# An antibody Fv against the ATP synthase epsilon chain

An arginine projects from a helix of the *Alkaliphilus* ATP synthase epsilon chain, and both chains of the starting antibody fragment meet it.

Target sequence: MASKFHLQVIAPDKILLDEEVEKVIVRSTSGDIAILHDHIPMVAPLSIGQMTIINDGNKREAAVASGFVHIDLEKTVIMADAAEWPEEIDVDRAKQAKARAEDRLKNNYEKMDRIRAEIALHKALNRINVVEKKK

Starting design: VH: DVQLKQSGPGLVQPSQSLSITCTVSGFSLKLWAIHWVRQSPGKGLEWLGVILPVMPNEYNAAFISRLTISKDNSKSQVFFKMNSLQANDTGIYYCGRVKHQLTFVYWGQGTSVTVSS VL: DIQMTQTTSSLSASLGDRVTISCRASQDIDAELNWYQQKPDGTVKLLIYYTNLLQSGVPSRFSGSGSGTDYSLTISNLEQEDIATYFCQQALILPTTFGGGTKLEIK

Here is the predicted structure of the unmutated complex.
């Protein structure tokens, strides 16, 4: 019998999840963080990556863009710039975003434009990867 | 079967308040934001504001002083109230739900509002 | 705020024609450009999102193109049901903003 904690995952236009879960794994700027019921309180910035939720022997994955995680004794809150289950991801949009970002990187020498294109590419690849792993 | 159905008065006198109810089905207001957009003859389509599931509402700066959006999650209703209407507020008012990236996939049927002189 | 401009406010064309409606943004909107159709009865629906992706249920005679600040909607094989006003929208940042619309009429 695995202990649970309250997890809330919030995006700008929706709440992706608001449930009791056994474990969540997120990508921070310093590497992956595994969160269980006994994790110490902390706040950490999130990078673009996959979120994995484990509950009752089931594993769910979502694409998460940048944001923050706030771990508290009562509740863990993830506030993400975007959060999507595989079935919510528009893969055609992600593929076009990937192609546009690759073209910008190929043809653009300005530092800020290249940084923005790299972020866009990372977001698109993360979305595509989450959809393809669900297959 | 996401649906947004609007109700409210169609004729409003100057300086009065406009109230529109957007009743939603096929999704939960606890989980999803509702946006408001209007179309007027002079300005075309304008985004007015959004009620978010958890975070504070956001409003277009041009309307923030006279616009209030609220909701009742148990009734699946969003309430739009705009005060101090004038003739240039005449138009069609819509509630909507975005899919993502401000893309309005679901629209209410619109509420035609006339502000008589 | 990002200003969206549709310089053509109305357009007349014959059935079967190919028409193009232009839209310009006041700054680069990174392909976050959507197109909507408003029928004479006031109903609005999404046609095209992210510049050129067709919304489910929209006929393939509708297409979109563009990049940066300049975008267009093309309707091939114009049909009677295409009588409507067409609006572009930048979907990059709030407040999301719309073009002034292009009313399409059949000769």
């Amino acid at each position: 019998m695995a202990s649970k904690f309250h997890l809330q995952v919030i995006a700008p236009d929706k709440i992706l999840l608001d449930e009791e879960v056994e474990k969540v794994i997120v990508r921070s700027t310093s590497g992956d963080i595994a969160i269980l019921h006994d994790h110490i309180p902390m706040v950490a910035p999130l990078s673009i990556g996959q979120m994995t939720i484990i509950n009752d022997g089931n594993k769910r994955e979502a694409a998460v863009a940048s944001g923050f995680v706030h771990i508290d004794l009562e509740k863990t809150v993830i506030m993400a710039d975007a959060a999507e289950w595989p079935e919510e991801i528009d893969v055609d949009r992600a593929k076009q975003a990937k192609a546009r970002a690759e073209d910008r990187l190929k043809n653009n020498y300005e530092k800020m434009d290249r940084i923005r294109a790299e972020i866009a590419l990372h977001k698109a690849l993360n979305r595509i990867n989450v959809v393809e792993k669900k297959k | 079967d996401v649906q947004l159905k609007q109700s409210g008065p169609g004729l409003v006198q100057p300086s009065q308040s406009l109230s529109i109810t957007c009743t939603v089905s096929g999704f939960s207001l606890k989980l999803w934001a509702i946006h408001w957009v209007r179309q007027s003859p002079g300005k075309g389509l304008e985004w007015l504001g959004v009620i978010l599931p958890v975070m504070p509402n956001e409003y277009n700066a041009a309307f923030i002083s006279r616009l209030t959006i609220s909701k009742d999650n148990s009734k699946s209703q969003v309430f739009f109230k705009m005060n101090s209407l004038q003739a240039n507020d005449t138009g069609i008012y819509y509630c909507g739900r975005v899919k993502h990236q401000l893309t309005f996939v679901y629209w209410g049927q619109g509420t035609s509002v006339t502000v008589s002189s | 705020d990002i200003q969206m401009t549709q310089t053509t406010s109305s357009l007349s064309a014959s059935l079967g024609d190919r028409v193009t409606i232009s839209c310009r943004a006041s700054q680069d909107i990174d392909a976050e450009l959507n197109w909507y159709q408003q029928k004479p009865d006031g109903t609005v629906k999404l046609l095209i999102y992210y510049t050129n992706l067709l919304q489910s249920g929209v006929p393939s005679r509708f297409s979109g193109s563009g990049s940066g600040t300049d975008y267009s909607l093309t309707i091939s094989n114009l049909e009677q049901e295409d009588i409507a006003t067409y609006f572009c929208q930048q979907a990059l940042i709030l407040p999301t903003t719309f073009g002034g619309g292009t009313k399409l009429e059949i000769k």

All structures and outcomes here are computed, so they predict binding without measuring it. Binder residues are marked HC (heavy chain) or LC (light chain) and numbered sequentially along each chain. Unmarked residues, such as that arginine, R93, are the target's. Each trial edits the incumbent, the best design so far.

## The light chain and the target helix

What does HC W32F + LC Y49F + LC Y50D do? HC W32 rests on K14, framework residue LC Y49 hydrogen-bonds to D90, and LC Y50 in CDR-L2 lies across R93, Q96, A97 and R100. The predicted effect is strongly negative. No reliable pose emerges, so the cause is open, though aspartate offers little of the tyrosine's broad surface.

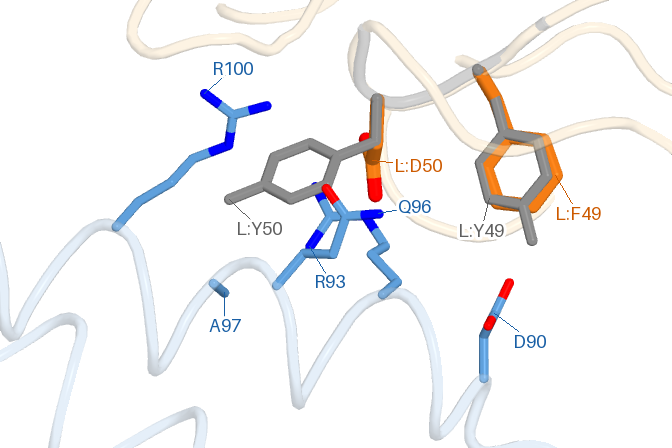
LC Y50D and LC Y49F, laid onto the earlier design's pose, near D90, R93, Q96, A97 and R100, with old side chains gray, new ones orange and target residues blue. In every panel, a dashed line is a polar contact in that particular model; the text counts only contacts that most of the models share.

How does LC Y50L + LC T51F + LC N52D fare? Beside the helix-covering LC Y50, LC T51 has no lasting target contact and LC N52 hydrogen-bonds to Q96. The variant badly underperforms in silico. Its placement is uncertain, and no single edit can be blamed.

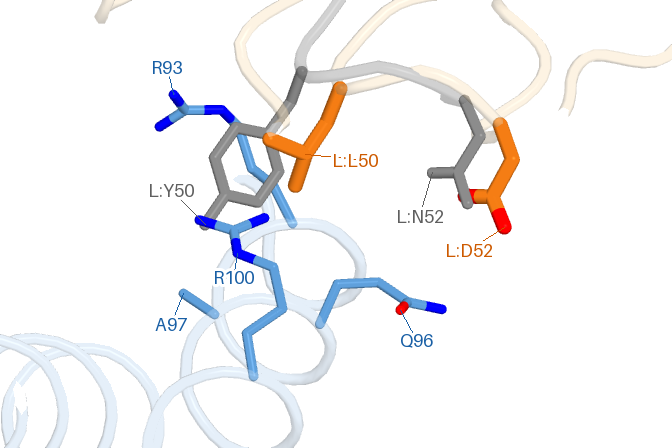
LC Y50L and LC N52D with R93, Q96, A97 and R100.

What follows from LC A31R + LC Y50K + LC N52G? LC A31 in CDR-L1 sits against R100, while the other two hold the helix around Q96. The modelled interaction gets much weaker. The model settles on no pose, perhaps because the new positive charges face an arginine-rich surface.

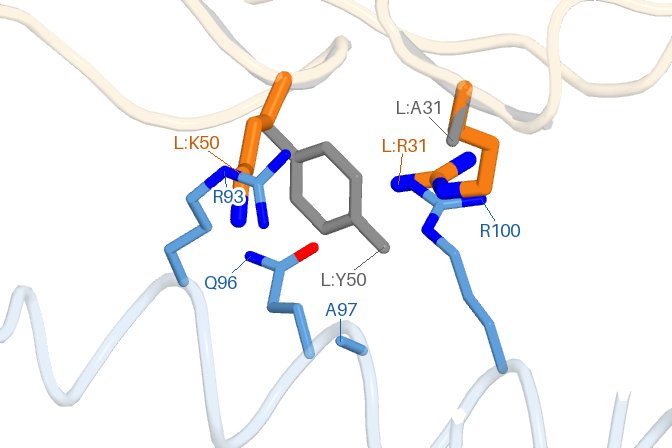
LC Y50K and LC A31R, laid onto the earlier design's pose, near R93, Q96, A97 and R100.

What about LC Y50S alone, at the ring spanning R93 to R100? It is predicted to be very harmful. Serine touches and hydrogen-bonds to R93 but leaves the rest of that stretch. HC H100 picks up R93, while HC H35 and HC V98 lose D13. The ring's breadth probably helps seat the whole Fv.

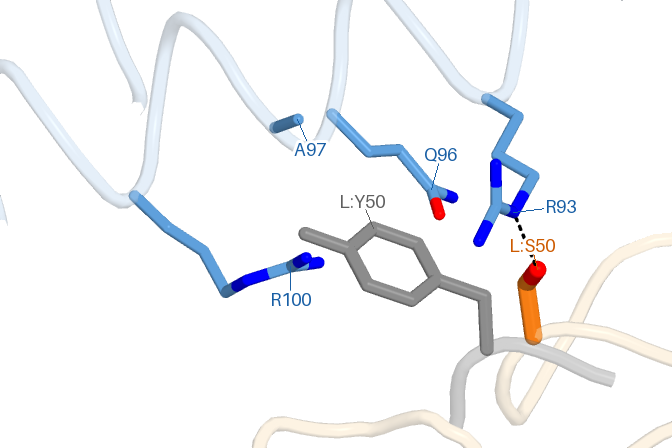
LC Y50S with R93, Q96, A97 and R100.

## Positions across the interface

What comes of HC L31Y + LC Y49D + LC L53A? HC L31 in CDR-H1 lies on I15 and pairs backbones with it, LC Y49 binds D90, and LC L53 nestles against D92, R93 and Q96. The predicted effect is sharply negative. There is no dependable pose to inspect, but an aspartate facing D90 could be repelled.

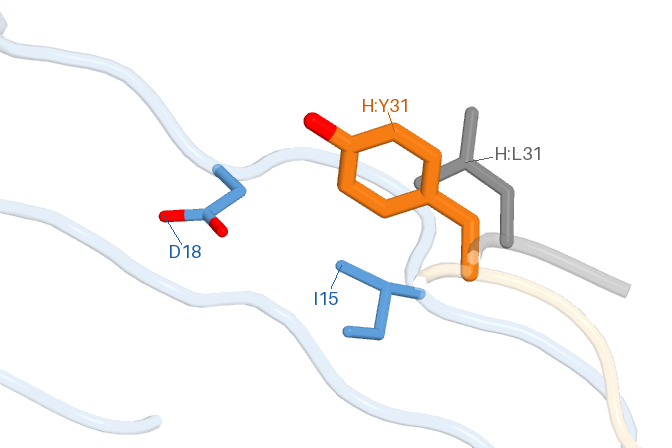
HC L31Y with I15 and D18.

Does LC D30E matter, where the CDR-L1 aspartate only grazes R104? It is predicted to be harmless but no help, and the incumbent stays. Glutamate brushes R100 instead, keeping the same charge in a similarly loose contact.

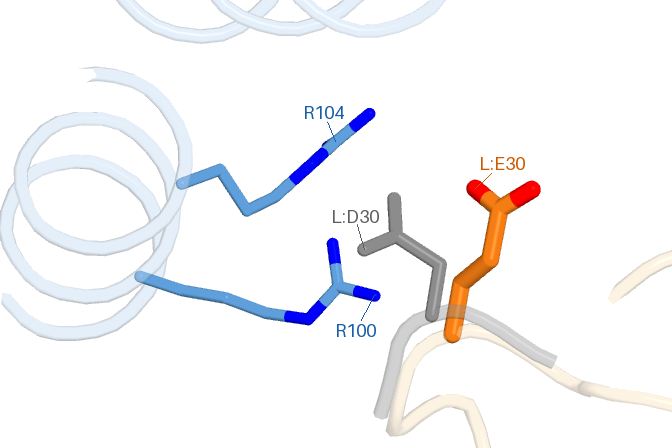
LC D30E with R100 and R104.

How does LC L53F do in leucine's place against D92, R93 and Q96? The modelled interaction gets far weaker. Phenylalanine reaches the same residues, but LC Y49 no longer rests on D90, and HC H35 and HC V98 again lose D13. The larger ring may shift the Fv.

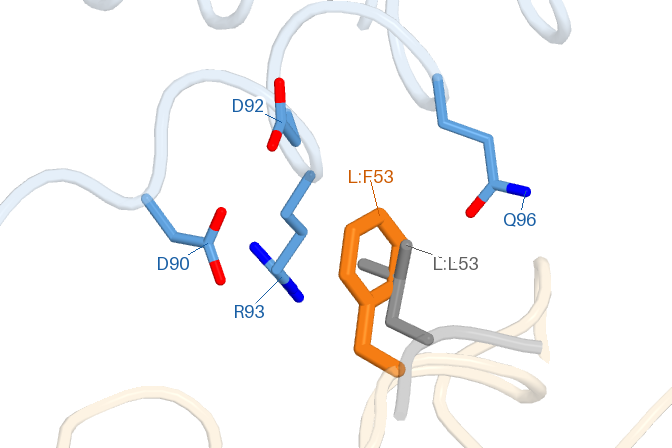
LC L53F with D90, D92, R93 and Q96.

What is the effect of LC A31I + LC Y50S + LC N52H? These positions meet R100, the helix face and Q96, respectively. The combination underperforms in silico by a wide margin. No trustworthy pose results, and the serine, already costly alone, may be explanation enough.

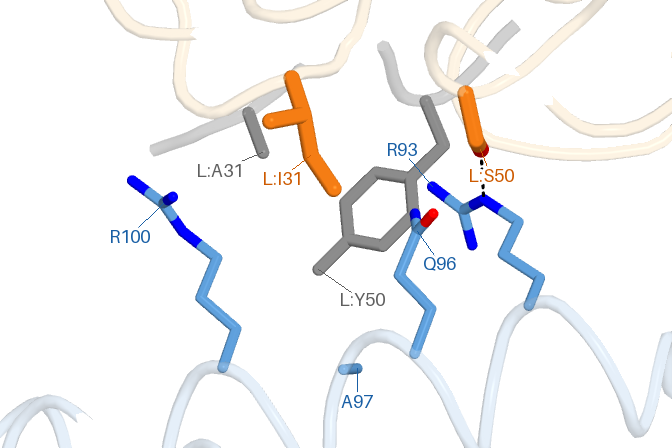
LC Y50S and LC A31I with R93, Q96, A97 and R100.

What does HC V50I change, at a CDR-H2 valine that just reaches D13? The edit is predicted to be helpful and is carried into the new incumbent. Isoleucine touches D13 just as lightly, so the contacts do not explain the gain.

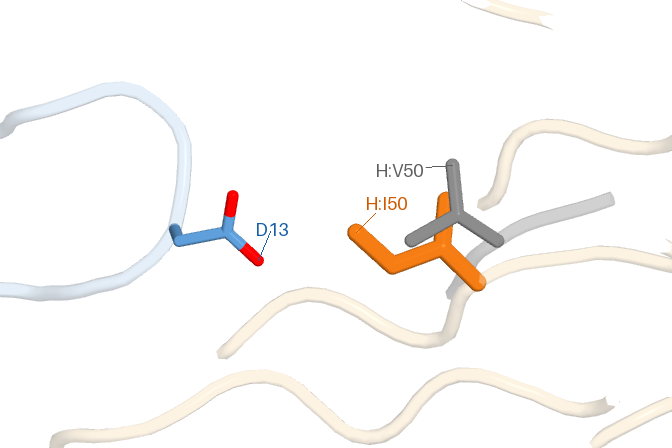
HC V50I with D13.

And LC L53V, at the leucine lying on D92, R93 and Q96? The predicted effect is negative. Valine keeps only Q96, and LC D30 loses a salt bridge that it makes with R100 in the incumbent. HC K99 and HC H100 gain polar contacts with D90, and LC Y50 regains R100, without making up the difference. Valine seems too short here.

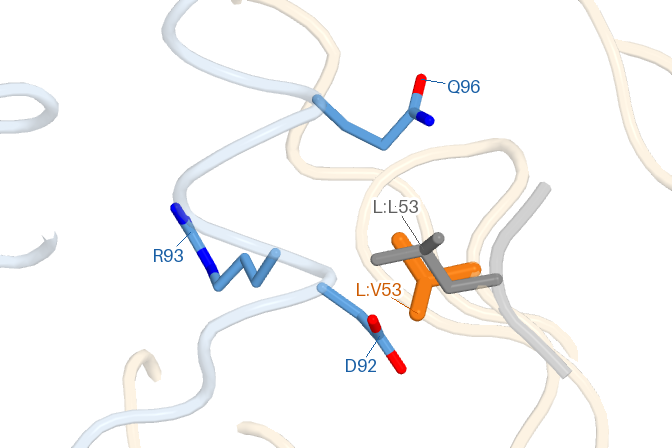
LC L53V with D92, R93 and Q96.

## CDR-H3 and its neighbours

What happens with HC I50R + HC H100E + LC Y50F? HC I50 skims D13, HC H100 in CDR-H3 skims D90 and R93, and LC Y50 covers R93, Q96 and A97. This variant outperforms the incumbent in silico and replaces it, with all three edits kept.

HC R50 forms a salt bridge with D13 and a hydrogen bond to the P12 backbone. HC E100 pairs with R93 and R127, though it lies near the like-charged E84 and D90, and HC K99 now bridges to D90. LC F50 keeps the ring's packing and has a backbone hydrogen bond with Q96. Better charge matching is a plausible cause, but no edit is isolated.

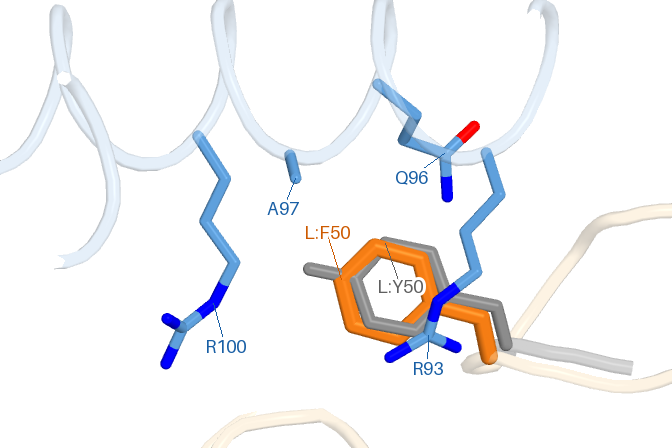
LC Y50F with R93, Q96, A97 and R100.

How does LC L53F fare in this background, where leucine still meets D92, R93 and Q96? It is again predicted to be very harmful. The ring keeps those neighbours, but HC K99 and HC E100 move away from D90, and HC Q101 leaves R93. Once more, bulk here appears to unsettle the heavy chain.

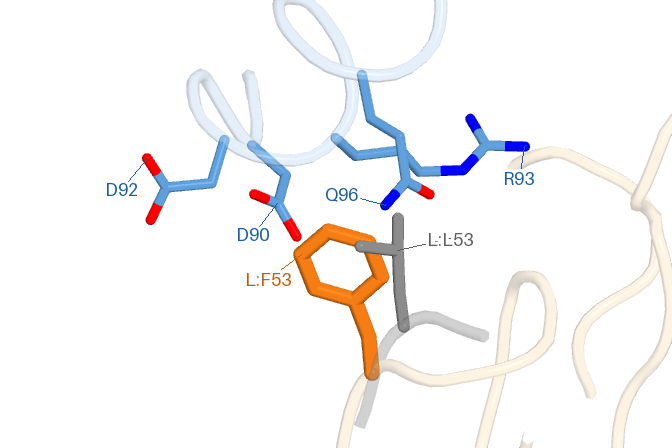
LC L53F with D90, D92, R93 and Q96.

What results from HC E100K + LC F50P + LC N52H? HC E100 pairs with R93 and R127, LC F50 covers the helix, and LC N52 bonds to Q96. The modelled interaction weakens greatly. Lysine sits near the like-charged R127, proline hardly reaches R93, and histidine turns to R100. LC Y49 gains R93, but the HC R50 bond to P12 and the HC K99 bridge to D90 disappear. Charge reversal and loss of the ring may both contribute.

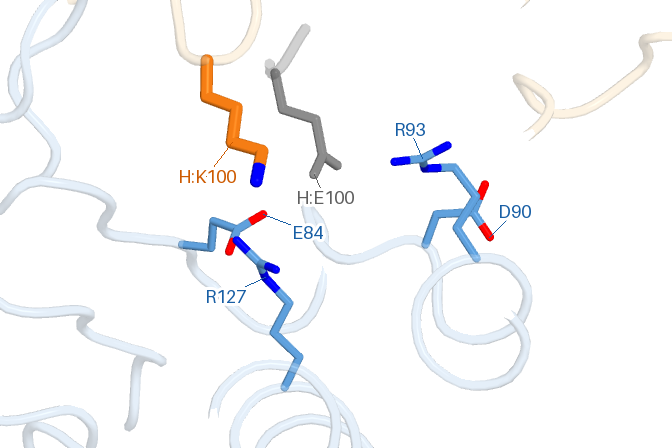
HC E100K with E84, D90, R93 and R127.

Where does HC V98P + LC A31Y + LC F50P lead? The old residues rest on D13, on R100 and across R93, Q96 and A97, respectively. The predicted effect is heavily negative. HC P98 and LC Y31 keep their partners, but LC P50 only grazes R93 and R100. LC D28 now meets R116 and the like-charged D113, while the same heavy-chain links to P12 and D90 vanish. This suggests a shifted pose, with the missing ring a suspect.

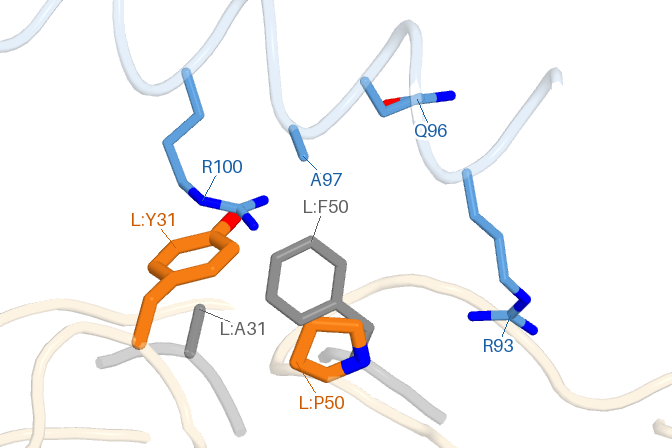
LC F50P and LC A31Y with R93, Q96, A97 and R100.

What does HC Q101Y + HC L102M + LC D30Q bring? HC Q101 lies on R93, HC L102 brushes D13, and LC D30 now forms salt bridges with R100 and R104. The variant underperforms in silico. Tyrosine stays on R93, methionine has no lasting contact, and glutamine merely grazes R116. LC F50, LC T51 and LC G66 gain contacts with R100, which may not repay the lost charge pairs.

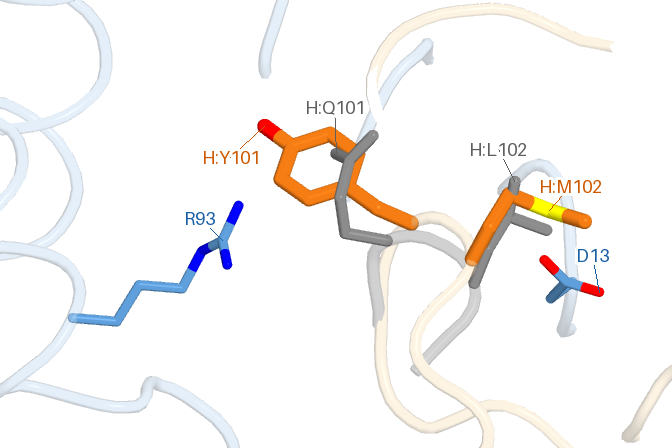
HC Q101Y and HC L102M with D13 and R93.

## The complex

The best design carries HC V50R (by way of isoleucine), HC H100E and LC Y50F. It far outperforms the start in silico, and its interface is modelled with confidence.

Final design: VH: DVQLKQSGPGLVQPSQSLSITCTVSGFSLKLWAIHWVRQSPGKGLEWLGRILPVMPNEYNAAFISRLTISKDNSKSQVFFKMNSLQANDTGIYYCGRVKEQLTFVYWGQGTSVTVSS VL: DIQMTQTTSSLSASLGDRVTISCRASQDIDAELNWYQQKPDGTVKLLIYFTNLLQSGVPSRFSGSGSGTDYSLTISNLEQEDIATYFCQQALILPTTFGGGTKLEIK

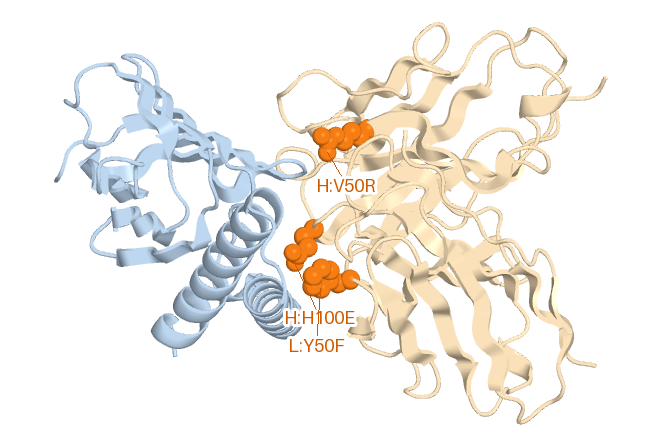
The whole final complex, with the target pale blue, the binder pale orange and side chains that differ from the start as orange spheres.

## What this target wants

On the helix, the predictions favor an aromatic ring at LC 50 across R93, Q96 and A97, with no apparent need for a hydroxyl. They favor leucine at LC 53, where both phenylalanine and valine cost predicted binding.

The favored design also matches charges: HC R50 to D13, HC K99 to D90, HC E100 to R93 and R127, LC E32 to R93, and LC D30 to R100 and R104. None of these pairs is isolated by a trial. It retains the backbone pairing of HC L31 and HC A33 with I15 and D13, and the hydrogen bonds of HC H35 to D13, LC Y49 to D90 and LC N52 to Q96.

The predictions argue against giving up the ring at LC 50 or resizing LC 53. More tentatively, since the evidence comes from combined edits, they discourage positive charges facing the target's arginines and the loss of the acid at LC 30.